# Mutations in a minibinder against a phage protein

Target, a phage protein: MLNEELLEAVIKYKRNTGRNPNMLKLNPNYFRSILEELNYPEWIIKKKMTEMKKSIFGVPVELTDEVEEFEI

Starting minibinder: GEEEEEEEEEAPGPSPLVEPRVVLHDSLAGTPATVRRIRRIVARLRPRARGVARRVLDSVDRMARRFLRLWYRYSQ

Co-folded model of the target and the binder:
Amino acid sequence: MLNEELLEAVIKYKRNTGRNPNMLKLNPNYFRSILEELNYPEWIIKKKMTEMKKSIFGVPVELTDEVEEFEI
Amino acid sequence: GEEEEEEEEEAPGPSPLVEPRVVLHDSLAGTPATVRRIRRIVARLRPRARGVARRVLDSVDRMARRFLRLWYRYSQ
């Protein structure tokens, strides 16, 4: 599942460095797919996609087409 | 307050009971102690949840269990 891959990457980063990532760069389509996997209703997904301060798993998120999925 | 405004809903759309449960996903970046606390909160809320709210709680618990498994997999 996409959300499990992202969660694993965040945890691995935290264990290796002792800190949460400062920011996750996420592809917008990937981010939406993650939210769908988390069973969020559409109105929550839209809110999460458009809010100014985006986050997932407690880590700040920047949406960008520069990545295909995510980059920490 | 001790008000129980709406404990349950299966309706699509805005629901005050779903949004607080979404916040639990955002708390998963904490420590194992925090994640175990989240699991206890989910266990307390789940019996009263229905529909979308219940599915979100199940998703939170699944991710919390995954967090703990991964945390100890990568522990020193």

All structures and outcomes here were computed predictions, and none was confirmed by experiment.

## G13M+R66M

The G13M+R66M variant's predicted grip was about as tight as the starting design's. In a binder loop, M13 lost the backbone hydrogen bond G13 had made to target W43. On helix 3, M66 kept arginine's contact with target L7 and added E4, without net benefit.

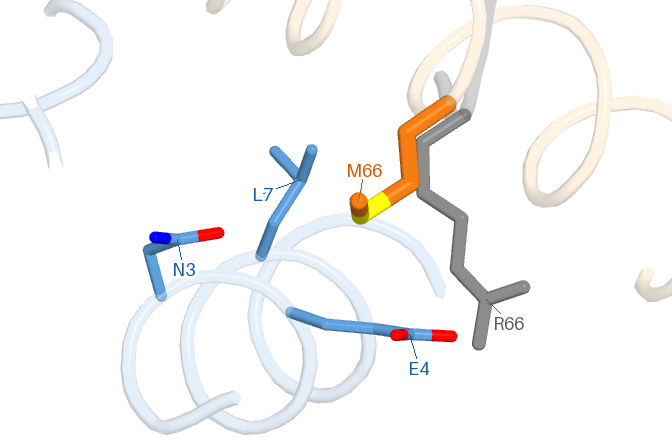
R66M, with the old side chain gray, the new one orange, and target N3, E4 and L7 blue. Throughout, dashed lines are the polar contacts of just the one model drawn; the text goes by what most predictions agree on, which may be fewer bonds.

## R55F+Y74N

R55F+Y74N weakened predicted binding. On binder helix 3, R55 had rested against target N39, while Y74 hydrogen-bonded to target E8 and lay against K12 and R15. The variant could not be placed reliably, but asparagine was probably too small to cover the ring's footprint.

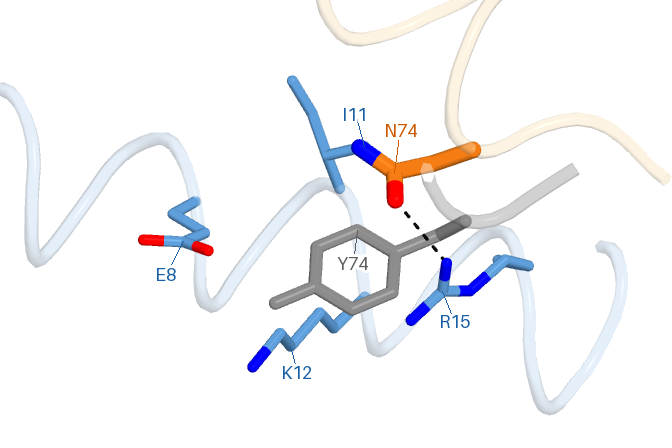
Y74N beside target E8, I11, K12 and R15.

## D26L+L70Q

D26L+L70Q was predicted to reduce affinity sharply compared with the starting design. D26, on binder helix 1, had formed a salt bridge with target K48, and binder L70 had touched target E8 and I11. No dependable binding geometry emerged. Removing the charge, making a hydrophobic contact polar, or both could have been responsible.

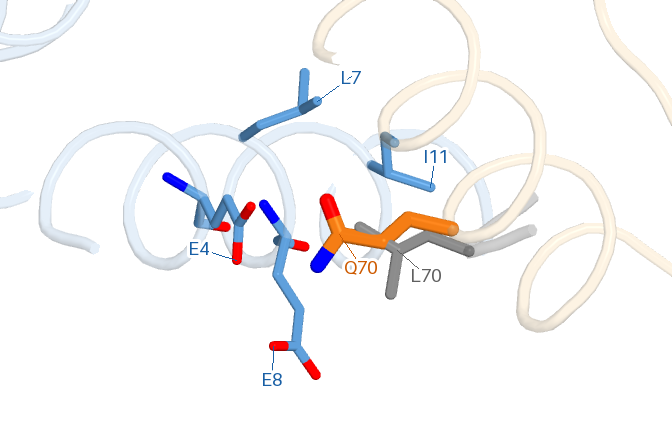
L70Q with target E4, L7, E8 and I11.

## G13I+V52I

For G13I+V52I, the computed call was no real difference. Binder position 13 again lost its bond to target W43. Binder V52 had sat against target P41, whereas I52 only grazed N39 and P41, suggesting that neither original contact was essential.

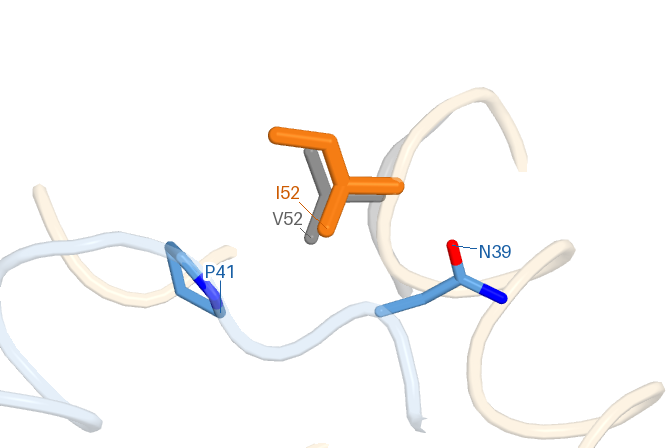
V52I near target N39 and P41.

## P12Q

Predicted affinity after P12Q stood about level with that of the starting design. Neither proline nor glutamine at this binder loop position made lasting contact with the target.

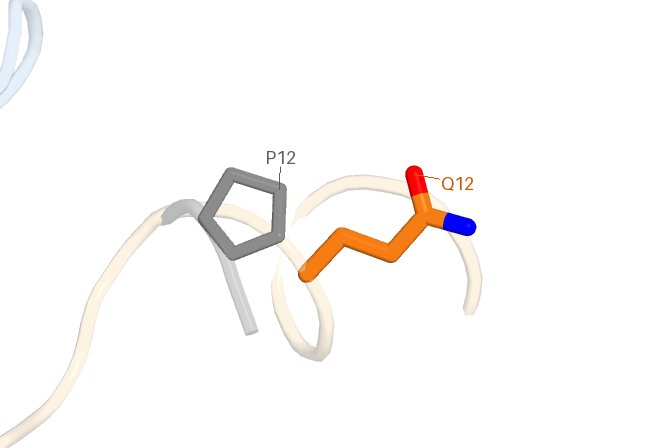
P12Q, with no target residue near enough to draw.

## H25Y+L28V

As for H25Y+L28V, the binder ended up with poorer predicted binding. Binder H25 had nestled against target L38 and Y40, hydrogen-bonding to the latter, while binder L28 only brushed target F57. The new contacts were uncertain, though tyrosine may have been too bulky for histidine's place.

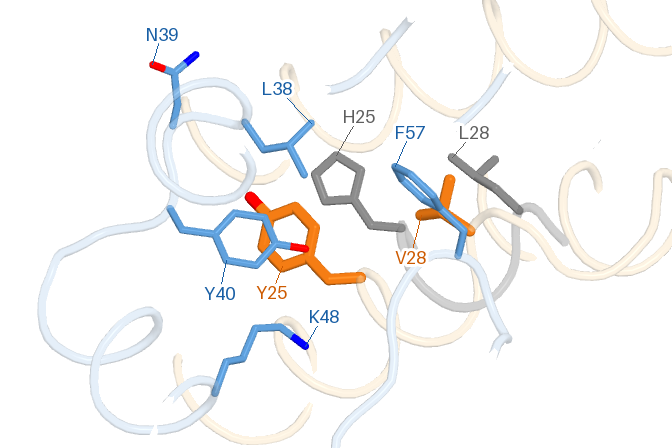
H25Y+L28V with target L38, Y40 and F57.

## P14Q+S15Q

The P14Q+S15Q variant's modelled grip was essentially unchanged. Both binder loop residues had skimmed target W43, and neither glutamine held a steady contact. This loop appeared to contribute little.

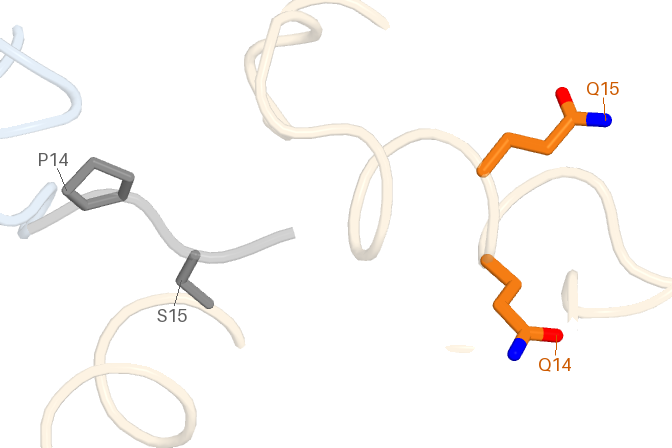
P14Q+S15Q, with no target residue within drawing range.

## S59L+L70N

S59L+L70N greatly weakened predicted binding. Binder S59 had hydrogen-bonded to the backbone of target L38, which a leucine side chain cannot do. Asparagine at binder position 70 offered less hydrophobic surface for target I11. With no reliable complex to inspect, either loss remained a plausible cause.

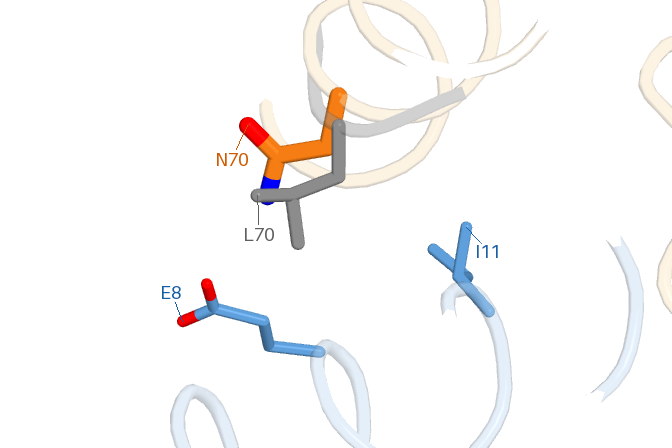
L70N beside target E8 and I11.

## L70R+Y74K

Compared with the starting design, L70R+Y74K was predicted to reduce affinity. Binder L70 and Y74 had together covered target E8, I11, K12 and R15. The variant's placement was unresolved, but two flexible, positive side chains may have fitted poorly near target K12 and R15, despite the acidic E8.

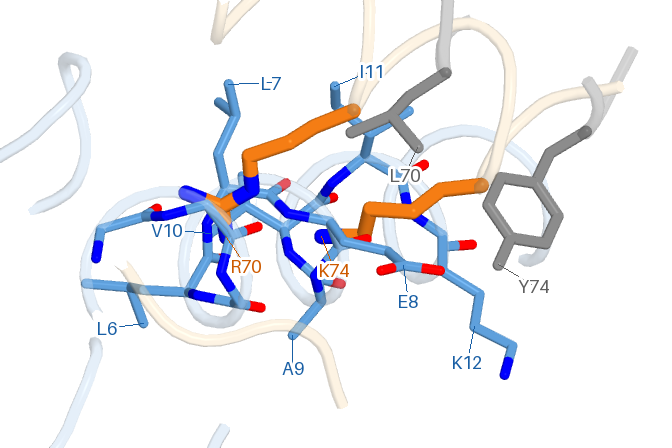
L70R+Y74K along the target stretch from N3 to K12.

## S59R+S75T

For S59R+S75T, the computed call was worse. Binder S75 had scarcely reached target R15, whereas binder S59 sat against target L38 and bonded to its backbone. Arginine may have crowded that spot, although the new geometry was too uncertain to tell.

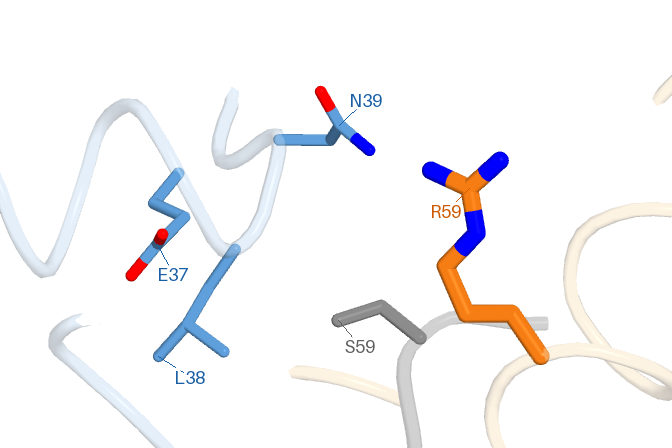
S59R near target E37, L38 and N39.

## M63W+R66H

Expected affinity after M63W+R66H fell below that of the starting design. Binder M63 had fitted among target N3, E4, L7 and F57, with binder R66 also meeting L7. No trustworthy arrangement was found. A rigid tryptophan perhaps could not follow a surface that suited flexible methionine.

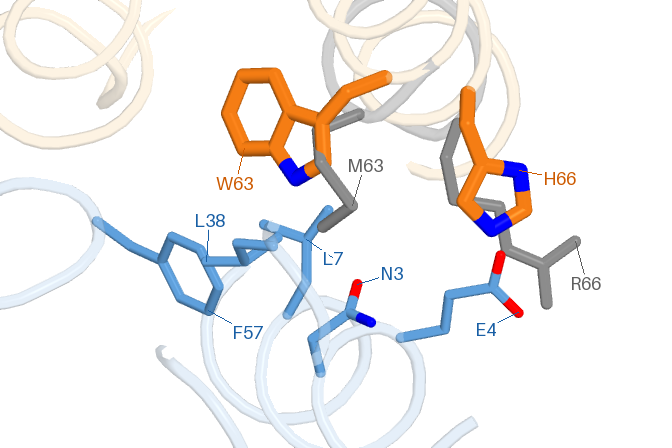
M63W+R66H with target N3, E4, L7, L38 and F57.

## G13I+G30Y

With G13I+G30Y, the binder was predicted to bind less well. The backbones of binder G13 and G30 had bonded to target W43 and K14 respectively, and their replacements could not be located with confidence. G13I had been tolerated alongside V52I, so suspicion fell on G30Y, where the loop may have needed glycine's flexibility.

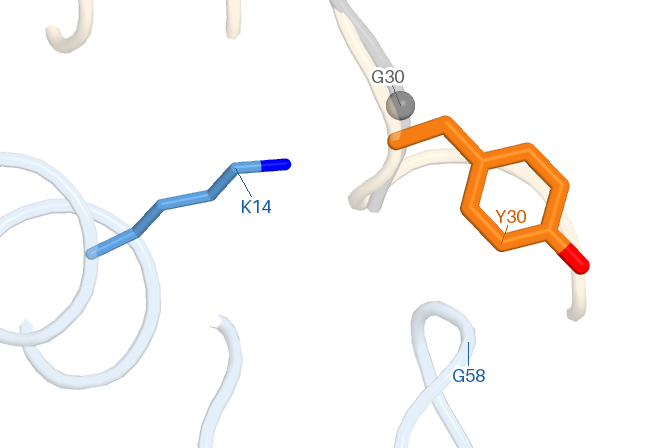
G30Y beside target K14 and G58.

## E19S+D26M

The E19S+D26M variant's predicted grip was looser. Binder E19 had leaned on target W43 and paired with K47, while binder D26 paired with target K48. The binding mode became unclear, plausibly because helix 1 lost both acids facing these lysines.

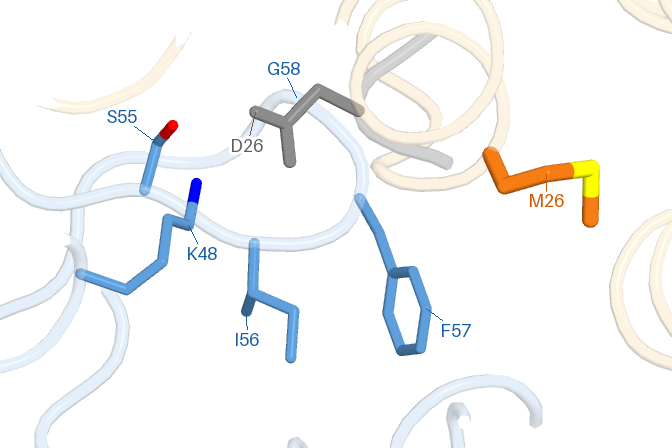
D26M with target K48, S55, F57 and G58.

## H25M

H25M strengthened predicted binding and replaced the starting design as the best design so far. Binder M25 gave up histidine's contacts with target Y40, including the hydrogen bond, but kept L38 and reached F57. A flexible, nonpolar side chain apparently suited this hydrophobic patch better than a polar ring. Binder D26 and S59 also gained hydrogen bonds to target S55 and N39 respectively.

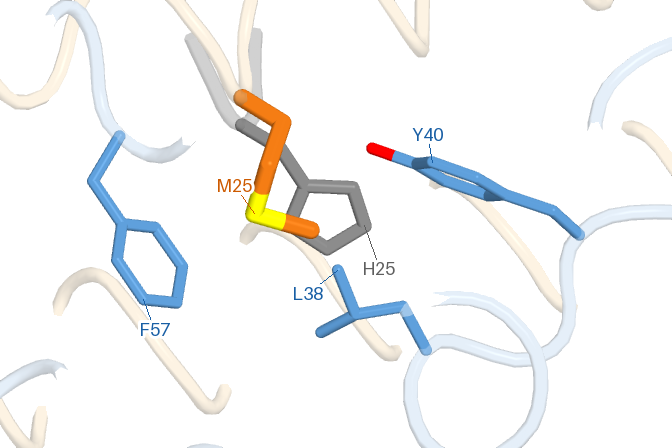
H25M among target L38, Y40 and F57.

## V23S+F67Y

V23S+F67Y, compared with the H25M design, was predicted to enhance affinity greatly, and both mutations were kept. Binder position 23 had no stable target contact before or after, and binder Y67 met target L7 and I11 just as phenylalanine had. Elsewhere, binder L28 settled against target F57, while binder D26 lost its salt bridge and rearranged against target G58. These shifts did not clearly explain so large a gain.

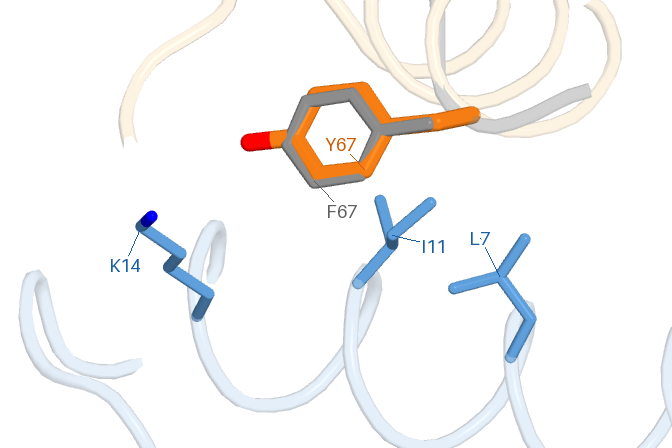
F67Y beside target L7, I11 and K14.

## E6G+A29I

For E6G+A29I, the computed call against the best design so far was worse. Binder position 6 stayed out of the interface. Binder I29 added packing against target V10, N20, F57 and V59, but lost alanine's backbone bond to target K14. The wider contact brought no benefit in this pair, for reasons that remained unclear.

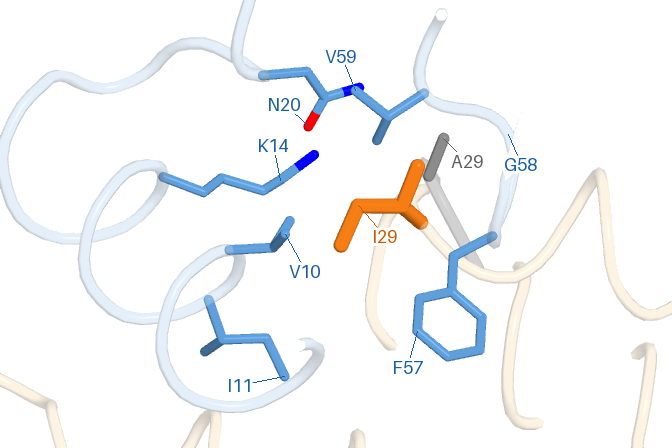
A29I with target V10, K14, N20, F57, G58 and V59.

## V22E+L70H

Predicted affinity after V22E+L70H stood far below that of the best design so far. Binder V22 had pressed against target Y40 and I44, and binder L70 against target L7, E8 and I11. The variant found no convincing fit, probably because charged or polar groups now faced largely hydrophobic patches.

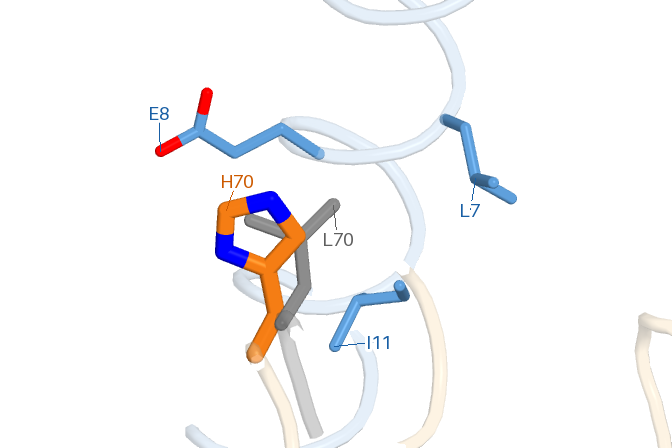
L70H near target L7, E8 and I11.

## R21A+R40A

As for R21A+R40A, the binder ended up with far better predicted binding, and both mutations were carried forward. Neither position, on binder helices 1 and 2, held a target contact before or after. Binder D26 regained its salt bridge with target K48, binder R55 returned to target N39, and binder M25 left target F57. The effect seemed indirect, perhaps through alanine's preference for helices or reduced positive charge.

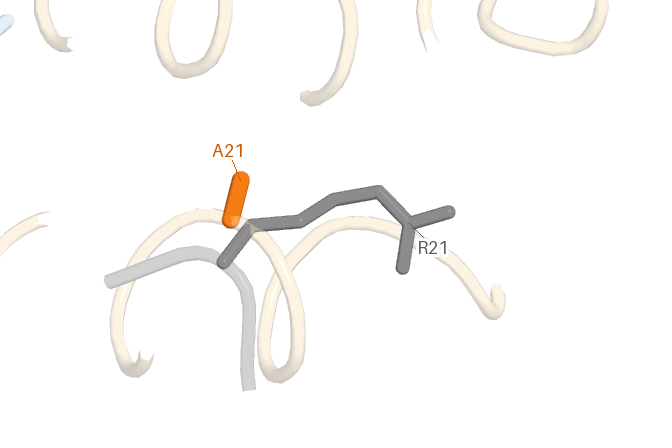
R21A, with no target residue close enough to show.

## V22L+Y74W

The V22L+Y74W variant's modelled grip was far looser than that of the best design so far. Binder L22 kept valine's partners, target Y40 and I44. Binder W74 still lay against target K12 and R15 but lost tyrosine's packing and hydrogen bond with E8. Binder V18, E19 and S59 also lost packing against target P41, W43 and L38 respectively, so the larger side chains may have unsettled the fit.

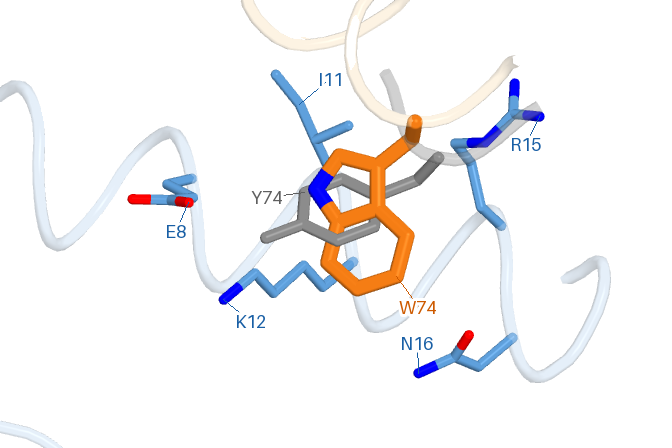
Y74W with target E8, I11, K12, R15 and N16.

## The final design and what the predictions favored

The best design overall carried R21A+V23S+H25M+R40A+F67Y and was predicted to bind far better than the starting design, with a confidently modelled interface.

Final sequence: GEEEEEEEEEAPGPSPLVEPAVSLMDSLAGTPATVRRIRAIVARLRPRARGVARRVLDSVDRMARRYLRLWYRYSQ

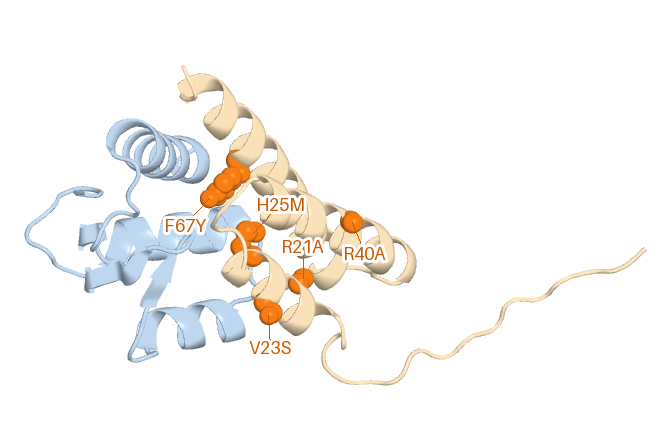
The whole final complex, with the target pale blue, the binder pale orange and the mutated side chains as orange spheres.

Binder helices 1 and 3 carried the interface. On helix 1, the predictions favored compact hydrophobic V18 and V22 against the target's Y40, P41, W43 and I44, and acidic E19 and D26 opposite target K47 and K48, although the K48 salt bridge came and went. Methionine at binder position 25, finally against target L38 and Y40, was the only improvement traced to a single mutation.

On helix 3, they favored small, hydrogen-bonding S59 at target L38 and N39, flexible M63 among target L7, L38 and F57, and aromatic Y67 with hydrophobic L70 over target L7 and I11. Binder Y74 supplied a ring for target K12 and R15 and a hydrogen bond to E8, which also paired with binder R73. Away from the interface, alanines at binder positions 21 and 40 helped as a pair, as did S23 together with Y67, while changes at loop positions 12 to 15 offered no gain.

The predictions argued against polar or charged residues at binder position 70, replacing V22, D26 or Y74, and adding bulk at 29, 30, 59 or 63. Each of these warnings came from paired mutations, so the blame placed on any one position remained an inference.